# Substitutions in a nanobody designed against an MPN domain-containing protein

The target is an MPN domain-containing protein from Chloroflexota.

Target sequence: MSFQKTISDQILLPIKIQRRLLAELINHSLEDDPNESCGLLLGTGDDADELHRMSNIADKPISRFTMDSDELLKAQEKVNKTKREFVAIYHSHTFTQGYPSKTDIKNAVAVASIATRHVIVSLVEKTRPVVRAFSINGDSVVTELVIETDGEPYRASD

Starting nanobody, numbered sequentially along the chain: EVQLLESGGGEVQPGGSLRLSCAASGFTFRNSTMSWYRQAPGKQREWVSVISPFGYTDYAESVKGRFTISRDNAKNTLYLQMSSLRAEDTAVYYCAKAKGVGFPFDEEDYDYWGQGTLVTVKP

A model of the two together, with the target as the first chain:
Amino acid sequence: MSFQKTISDQILLPIKIQRRLLAELINHSLEDDPNESCGLLLGTGDDADELHRMSNIADKPISRFTMDSDELLKAQEKVNKTKREFVAIYHSHTFTQGYPSKTDIKNAVAVASIATRHVIVSLVEKTRPVVRAFSINGDSVVTELVIETDGEPYRASD
Amino acid sequence: EVQLLESGGGEVQPGGSLRLSCAASGFTFRNSTMSWYRQAPGKQREWVSVISPFGYTDYAESVKGRFTISRDNAKNTLYLQMSSLRAEDTAVYYCAKAKGVGFPFDEEDYDYWGQGTLVTVKP
């Protein structure tokens, strides 16, 4: 039978982050400034229901993040027990905008088995943090995601 | 005290195979990201392969399809199975323990190193 083709119906993929989680994410990032914050969003599918802070143990934490392996394994046990998963990995950029760097993309490929969604908080303007979300797959393809908060699209700096 | 001790190096003909081992102690091996590095004479040390505690593995382009990294957490041992060996694989091979999780490609992201084991691929 014929396959009907339509002119591009592009639907941006969402990640759902409640306002309280978004505020918690921003607060963690401001608390750790000038060091990059990092951690996990826990939940189911594209719907985050908990923020799990991680220690940034990088040698140069102002410009990099490295998660502690013992903390990450404990977080894995937690999601297994509650039948949840890692919805996203998050970190902050304390001096740059919120697009992933070349290093971020390389690290994202290395941790793709943990999560493929990444949420980045830019603190380049500390009074106006900007949160962006991305899918970064194993081929280093970066696709920006729409953040939905409590039924409304996220509005960063308006 | 963290210790990493490589073994299994030696001389091999081109196209041959070797299996390297790295005996680990003094840390929780099953929770650690581990890598192999190598250093050919007169060259900088280069990354070869990584294995995470979550099952991610990756390889330098020059060794993909020929080398296989694995671990035995019960024996606290990291392995590198090398096959289809070539002259350019001649190097001292080092086992390294990463500080954490995140894929660090810089040597500064590794806090402990073995003394190395020599692999020589002869013509």

Every structure and binding outcome described here is a computational prediction, not a measurement.

## G102F

With G102F in the nanobody's CDR3, predicted affinity rises. Glycine has no side chain and only grazes target N107 and V111. Phenylalanine packs against both of these helix residues and against F65, T66 and M67 in a target loop, while its backbone hydrogen-bonds to T66. Nearby, binder V101 gains a backbone hydrogen bond to target T66, and binder F105 reaches target T103.

The ring probably fills a largely nonpolar space between loop and helix that glycine leaves empty. This variant becomes the best design so far.

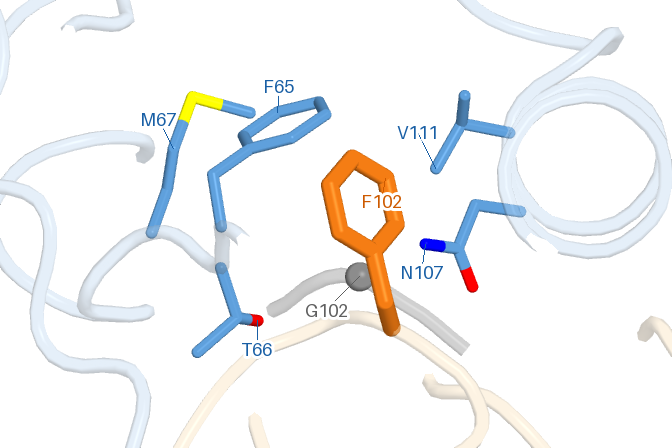
G102F beside target F65, T66, M67, N107 and V111, with the old residue in gray, the new side chain in orange and target residues in blue. In every panel, a dashed line is a polar contact in that particular model; a bond that most other predictions lack is treated as absent in the text.

## V101H

Placing V101H next door in CDR3 is expected to give a much weaker binder. Valine packs against target M67 and L72, and its backbone hydrogen-bonds to T66 and to the backbone of M67. With histidine, the nanobody cannot be placed reliably on the target.

Backbone pairing needs the chains to lie close together, so a larger, more polar ring may be hard to accommodate here. Valine stays.

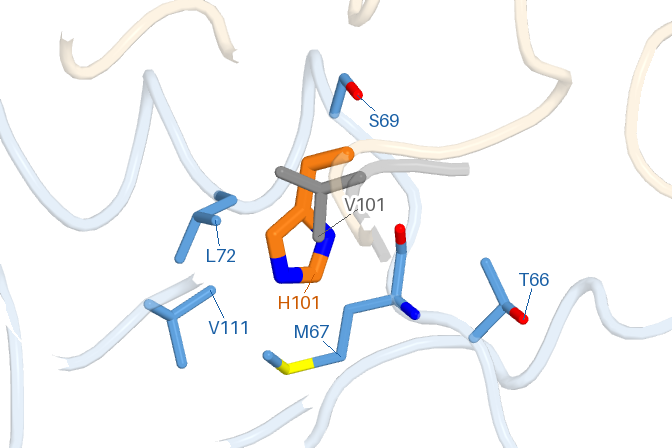
V101H with target T66, M67, S69, L72 and V111.

## F54L and D58S

Predicted affinity falls steeply when CDR2 carries both F54L and D58S. In the best design so far, binder F54 rests on a hydrophobic patch formed by target L72, V111 and I114, whereas binder D58 hardly reaches target K106. The variant yields no trustworthy complex from which to read new contacts.

Losing the aromatic ring looks like the greater disturbance, but this pair does not separate the effects. Neither substitution is kept.

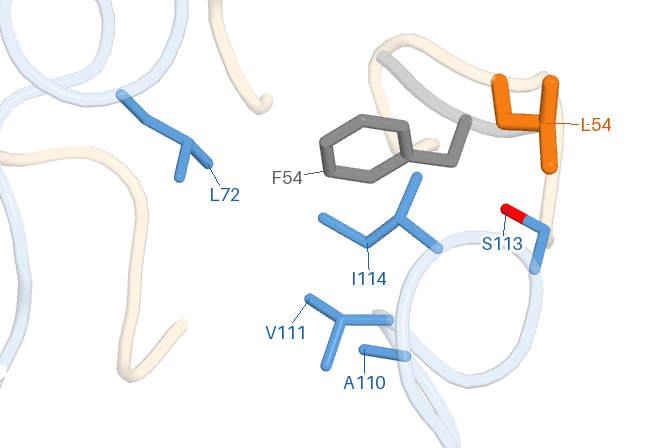
F54L, with the variant overlaid on the earlier design's pose, near target L72, A110, V111, S113 and I114.

## N31S and V101T

The combination of N31S in CDR1 and V101T in CDR3 is predicted to be very harmful. Serine retains asparagine's packing against target L73 but loses the backbone hydrogen bond to S69. Threonine only skims target T66, M67, S69 and L72, without valine's packing or backbone hydrogen bonds.

Threonine has nearly the shape of valine, with a hydroxyl replacing a methyl group. Burying a hydroxyl without a partner is costly, which could explain the loosened contact, although N31S may share the blame. Both are set aside.

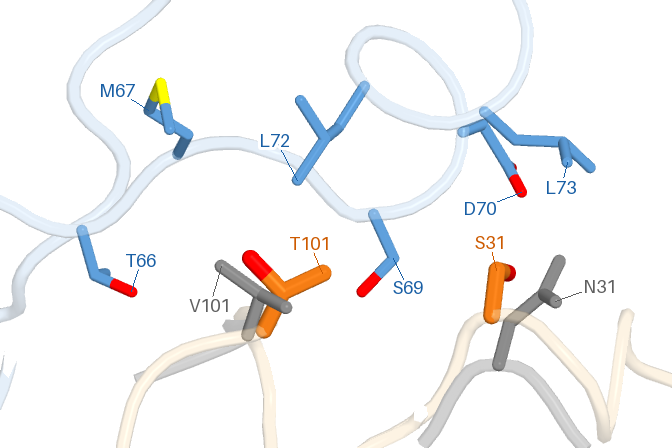
V101T and N31S alongside target T66, M67, S69, D70, L72 and L73.

## G100V and F102T

A variant with G100V and F102T, both in CDR3, is expected to be a far weaker binder. Beforehand, binder G100 lies lightly against target I57, T66, M67 and S69, and F102 spans the target's loop and helix. Afterward, the prediction settles on no dependable arrangement.

Threonine is probably too small to replace the ring, and valine may crowd the target or restrict a backbone shape that glycine allows. Either could account for the loss, and neither is carried forward.

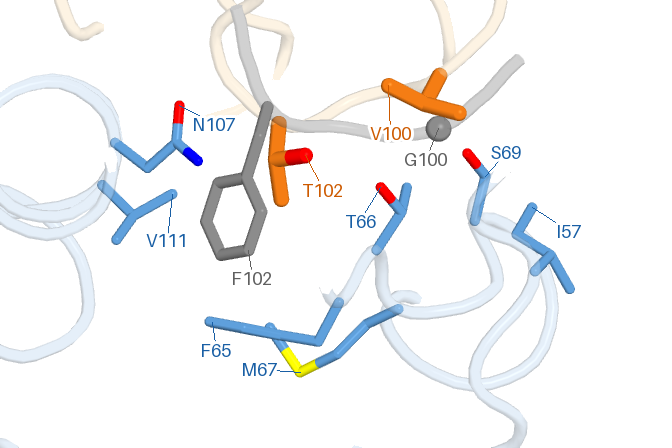
F102T and G100V among target I57, F65, T66, M67, S69, N107 and V111.

## N31I and F102W

Together, N31I in CDR1 and F102W in CDR3 lower predicted affinity. Isoleucine preserves the contacts with target S69 and L73 and adds packing against S69. Tryptophan keeps all of phenylalanine's partners and also reaches I89 in a target strand. Elsewhere, binder F105 loses touch with target T103.

These contacts do not readily explain the decline, and touching more residues need not mean a better fit. The best design so far keeps N31 and F102.

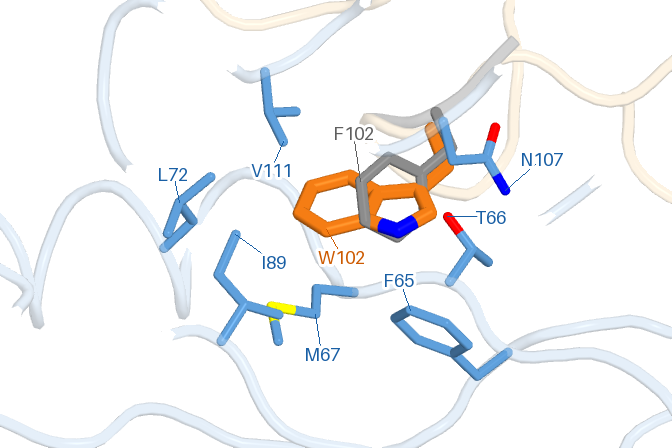
F102W surrounded by target F65, T66, M67, L72, I89, N107 and V111.

## F103D and D106Q

The CDR3 pair F103D and D106Q is predicted to be harmless, with no clear gain. Binder D106 gives up salt bridges to target K60 and R64, and glutamine simply packs against R64. Meanwhile, position 103 exchanges packing against target K106 for a salt bridge to R64 and contact with N107.

The surrounding loop adjusts too. Binder D109 gains a hydrogen bond to the backbone of target D59, and F102 trades target N107 for I89, while V101 and F105 lose contact with target M67 and T103, respectively. The new aspartate may compensate for the one removed, since R64 still has an acidic partner. The variant is not adopted.

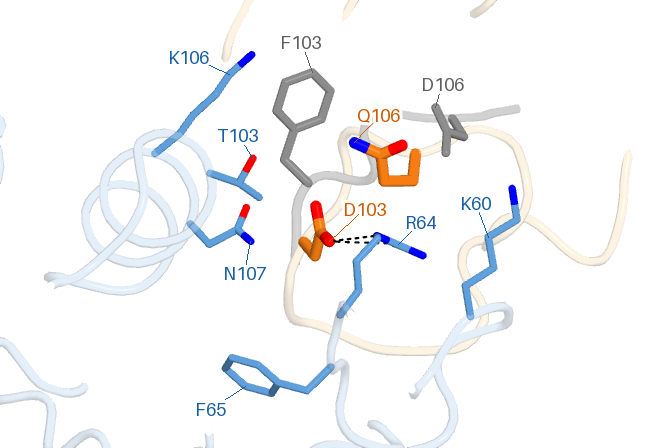
F103D and D106Q with target K60, R64, F65, T103, K106 and N107.

## F54L and F103G

Pairing F54L in CDR2 with F103G in CDR3 sends predicted affinity sharply down. Leucine still touches target I114 but no longer packs against L72 or V111. Glycine gives up the ring's contact with target K106 and makes a backbone hydrogen bond to N107. Binder V101 also loses its packing against target M67, as does F105 against T103.

Leucine appears to cover too little of the hydrophobic patch, and glycine may make CDR3 more flexible. Both phenylalanines remain in the best design so far.

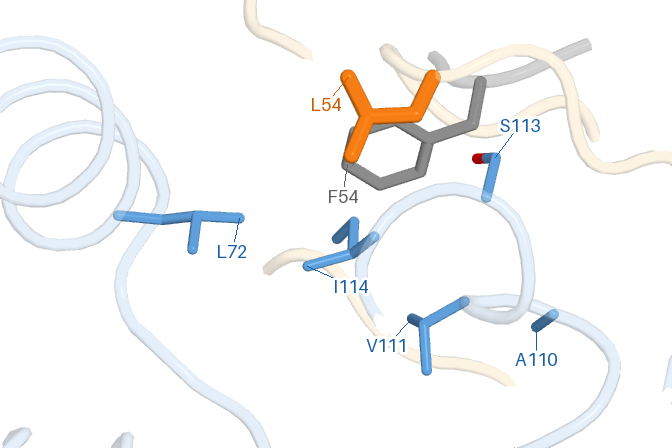
F54L facing target L72, A110, V111, S113 and I114.

## V101N and F105Y

V101N with F105Y, both in CDR3, is predicted to be severely harmful. The original valine sits against target M67 and L72, and the phenylalanine against T103 and K106. The variant's placement is too uncertain to say what replaces these contacts.

A polar amide at position 101 plausibly suits the nonpolar surroundings poorly, though an effect of the tyrosine cannot be excluded. The pair is dropped.

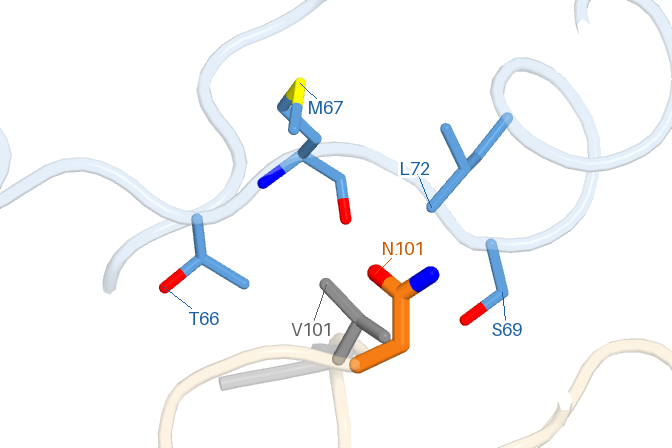
V101N next to target T66, M67, S69 and L72.

## V101Y

On its own, V101Y causes a large fall in predicted affinity. No reliable complex emerges to replace the one in which valine packs against target M67 and L72 and pairs with the M67 backbone.

Histidine, threonine, asparagine and tyrosine each add polarity, and the rings add considerable bulk. A reasonable inference is that this CDR3 position needs a compact, nonpolar side chain. Valine is retained.

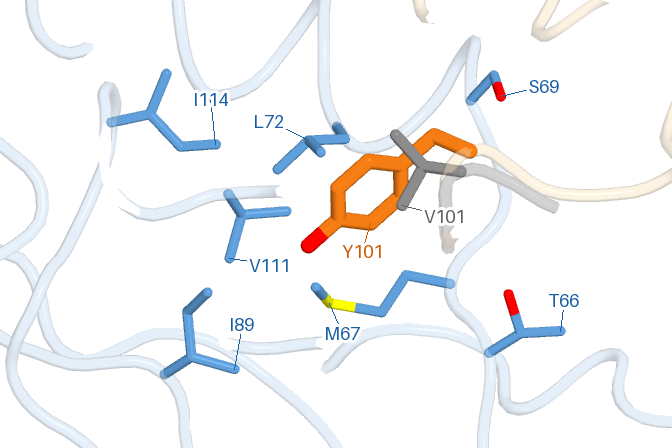
V101Y amid target T66, M67, S69, L72, I89, V111 and I114.

## F105L

Predicted affinity is essentially unchanged by F105L in CDR3. Phenylalanine packs against target T103 and K106, and leucine keeps only the K106 contact.

Lysine has a long hydrocarbon stem beneath its charged tip, and either nonpolar side chain can lie against it. The ring therefore seems dispensable here, but leucine offers no advantage and F105 stays.

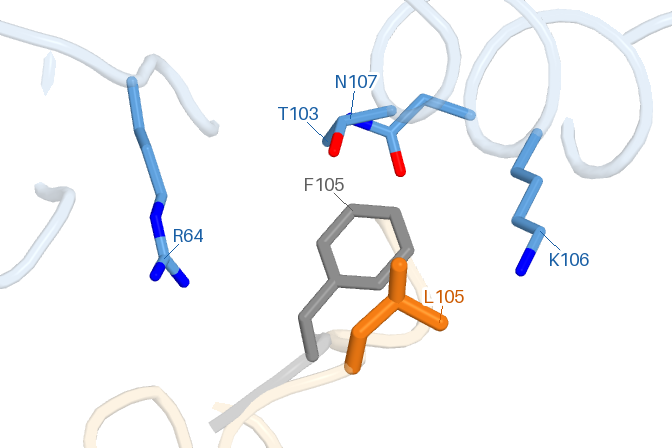
F105L near target R64, T103, K106 and N107.

## T28D and F103Y

With T28D in CDR1 and F103Y in CDR3, the nanobody is expected to be a stronger binder. Tyrosine keeps phenylalanine's contact with target K106, extends the packing to N107 and A110, and forms a backbone hydrogen bond to N107. Binder D58 gains a salt bridge to target K106, although N31 loses its hydrogen bond to target S69 and V101 its packing against L72.

At position 28, a threonine that scarcely meets target D70 becomes a negative charge close to it, which would ordinarily be unfavorable. The contacts thus point toward the tyrosine, but neither substitution is tested alone. Both join G102F in the best design so far.

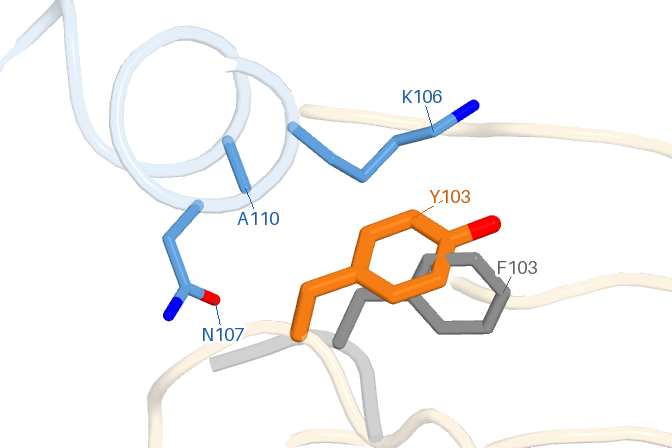
F103Y against target K106, N107 and A110.

## S52L

The CDR2 substitution S52L is predicted to be very helpful. Serine makes only marginal contact with target A110, whereas leucine packs against it.

Alanine's short side chain leaves room on the helix surface for a partner's larger nonpolar group. Leucine probably covers this spot and shields it from water, extending the hydrophobic contact beside binder F54. This variant is now the best design so far.

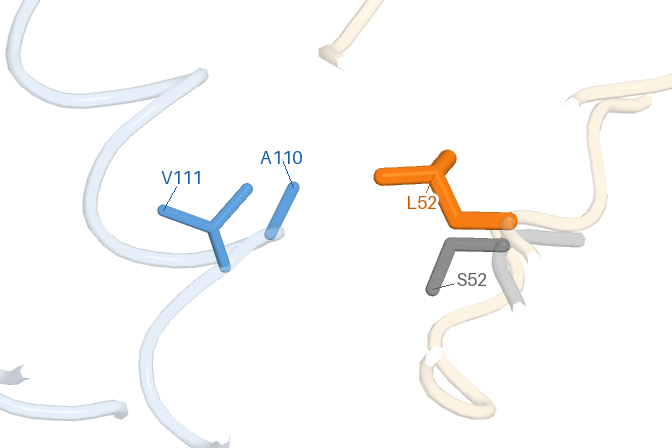
S52L beside target A110 and V111.

## F54V and D106N

Combining F54V in CDR2 with D106N in CDR3 is expected to make a much weaker binder. Before the change, F54 covers target L72, V111 and I114, and binder D106 forms salt bridges with target K60 and R64. The variant has no convincing modelled position on the target.

Valine has much less reach than phenylalanine, and asparagine lacks aspartate's charge, so both packing and electrostatic attraction may suffer. Neither substitution goes forward.

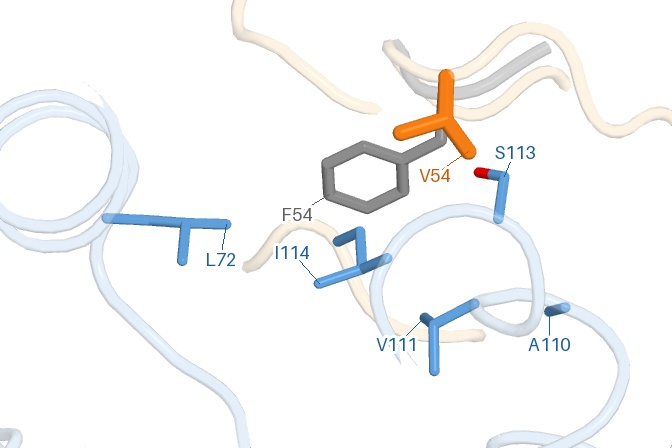
F54V, with the variant superimposed on the earlier design's pose, near target L72, A110, V111, S113 and I114.

## F54L

When F54L is made alone, predicted affinity falls heavily. Phenylalanine packs against target L72, V111 and I114, but with leucine the complex can no longer be predicted with confidence.

This variant isolates a substitution previously seen only in pairs and shows that it is enough to cause a large predicted loss. Hydrophobicity alone seems insufficient at this CDR2 position, where the patch probably needs the reach and broad face of a ring. F54 is kept.

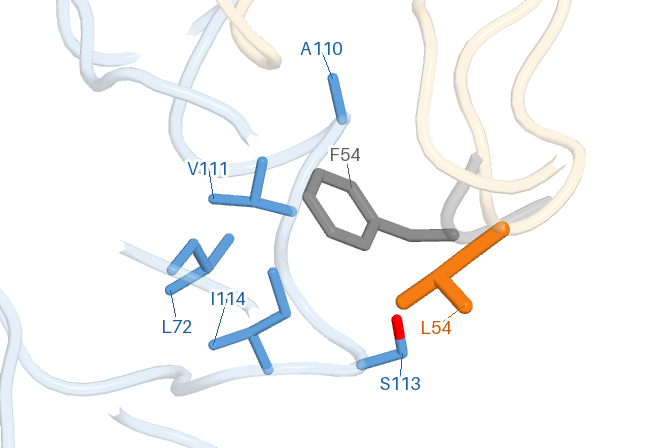
F54L with target L72, A110, V111, S113 and I114.

## The best design overall

The best design carries T28D, S52L, G102F and F103Y. Its interface is modelled with confidence, and it is expected to be a much stronger binder than the starting nanobody.

Final sequence: EVQLLESGGGEVQPGGSLRLSCAASGFDFRNSTMSWYRQAPGKQREWVSVILPFGYTDYAESVKGRFTISRDNAKNTLYLQMSSLRAEDTAVYYCAKAKGVFYPFDEEDYDYWGQGTLVTVKP

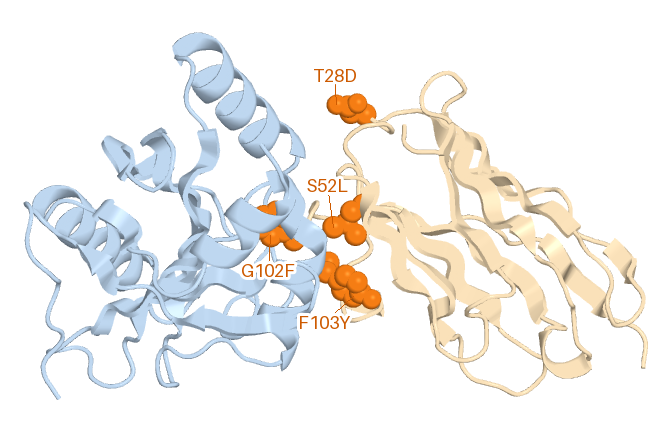
The whole final complex, with the target in pale blue, the binder in pale orange and side chains that differ from the start as orange spheres.

## What this target wants from a binder

The predictions favor a closely fitted hydrophobic center. Binder F102 lies between the target's F65–M67 loop and the helix bearing N107 and V111, while compact V101 pairs with the backbone of target M67. In CDR2, they favor an aromatic ring at position 54 for target L72, V111 and I114, and leucine at 52 for A110.

Around this center there is more freedom. Tyrosine at binder position 103 fits along target K106, N107 and A110, though its predicted benefit is seen only together with T28D. Position 105 accepts phenylalanine or leucine. Complementary charges line the edge: binder D58 meets target K106, binder K99 meets target D59, and binder D106 meets target K60 and R64. Losing that last charge is tolerated in a variant that adds aspartate at 103.

The predictions argue against polar or bulky residues at 101 and smaller aliphatic residues at 54. They also favor phenylalanine over glycine at 102, where threonine and tryptophan, each tested only in a pair, fare worse as well.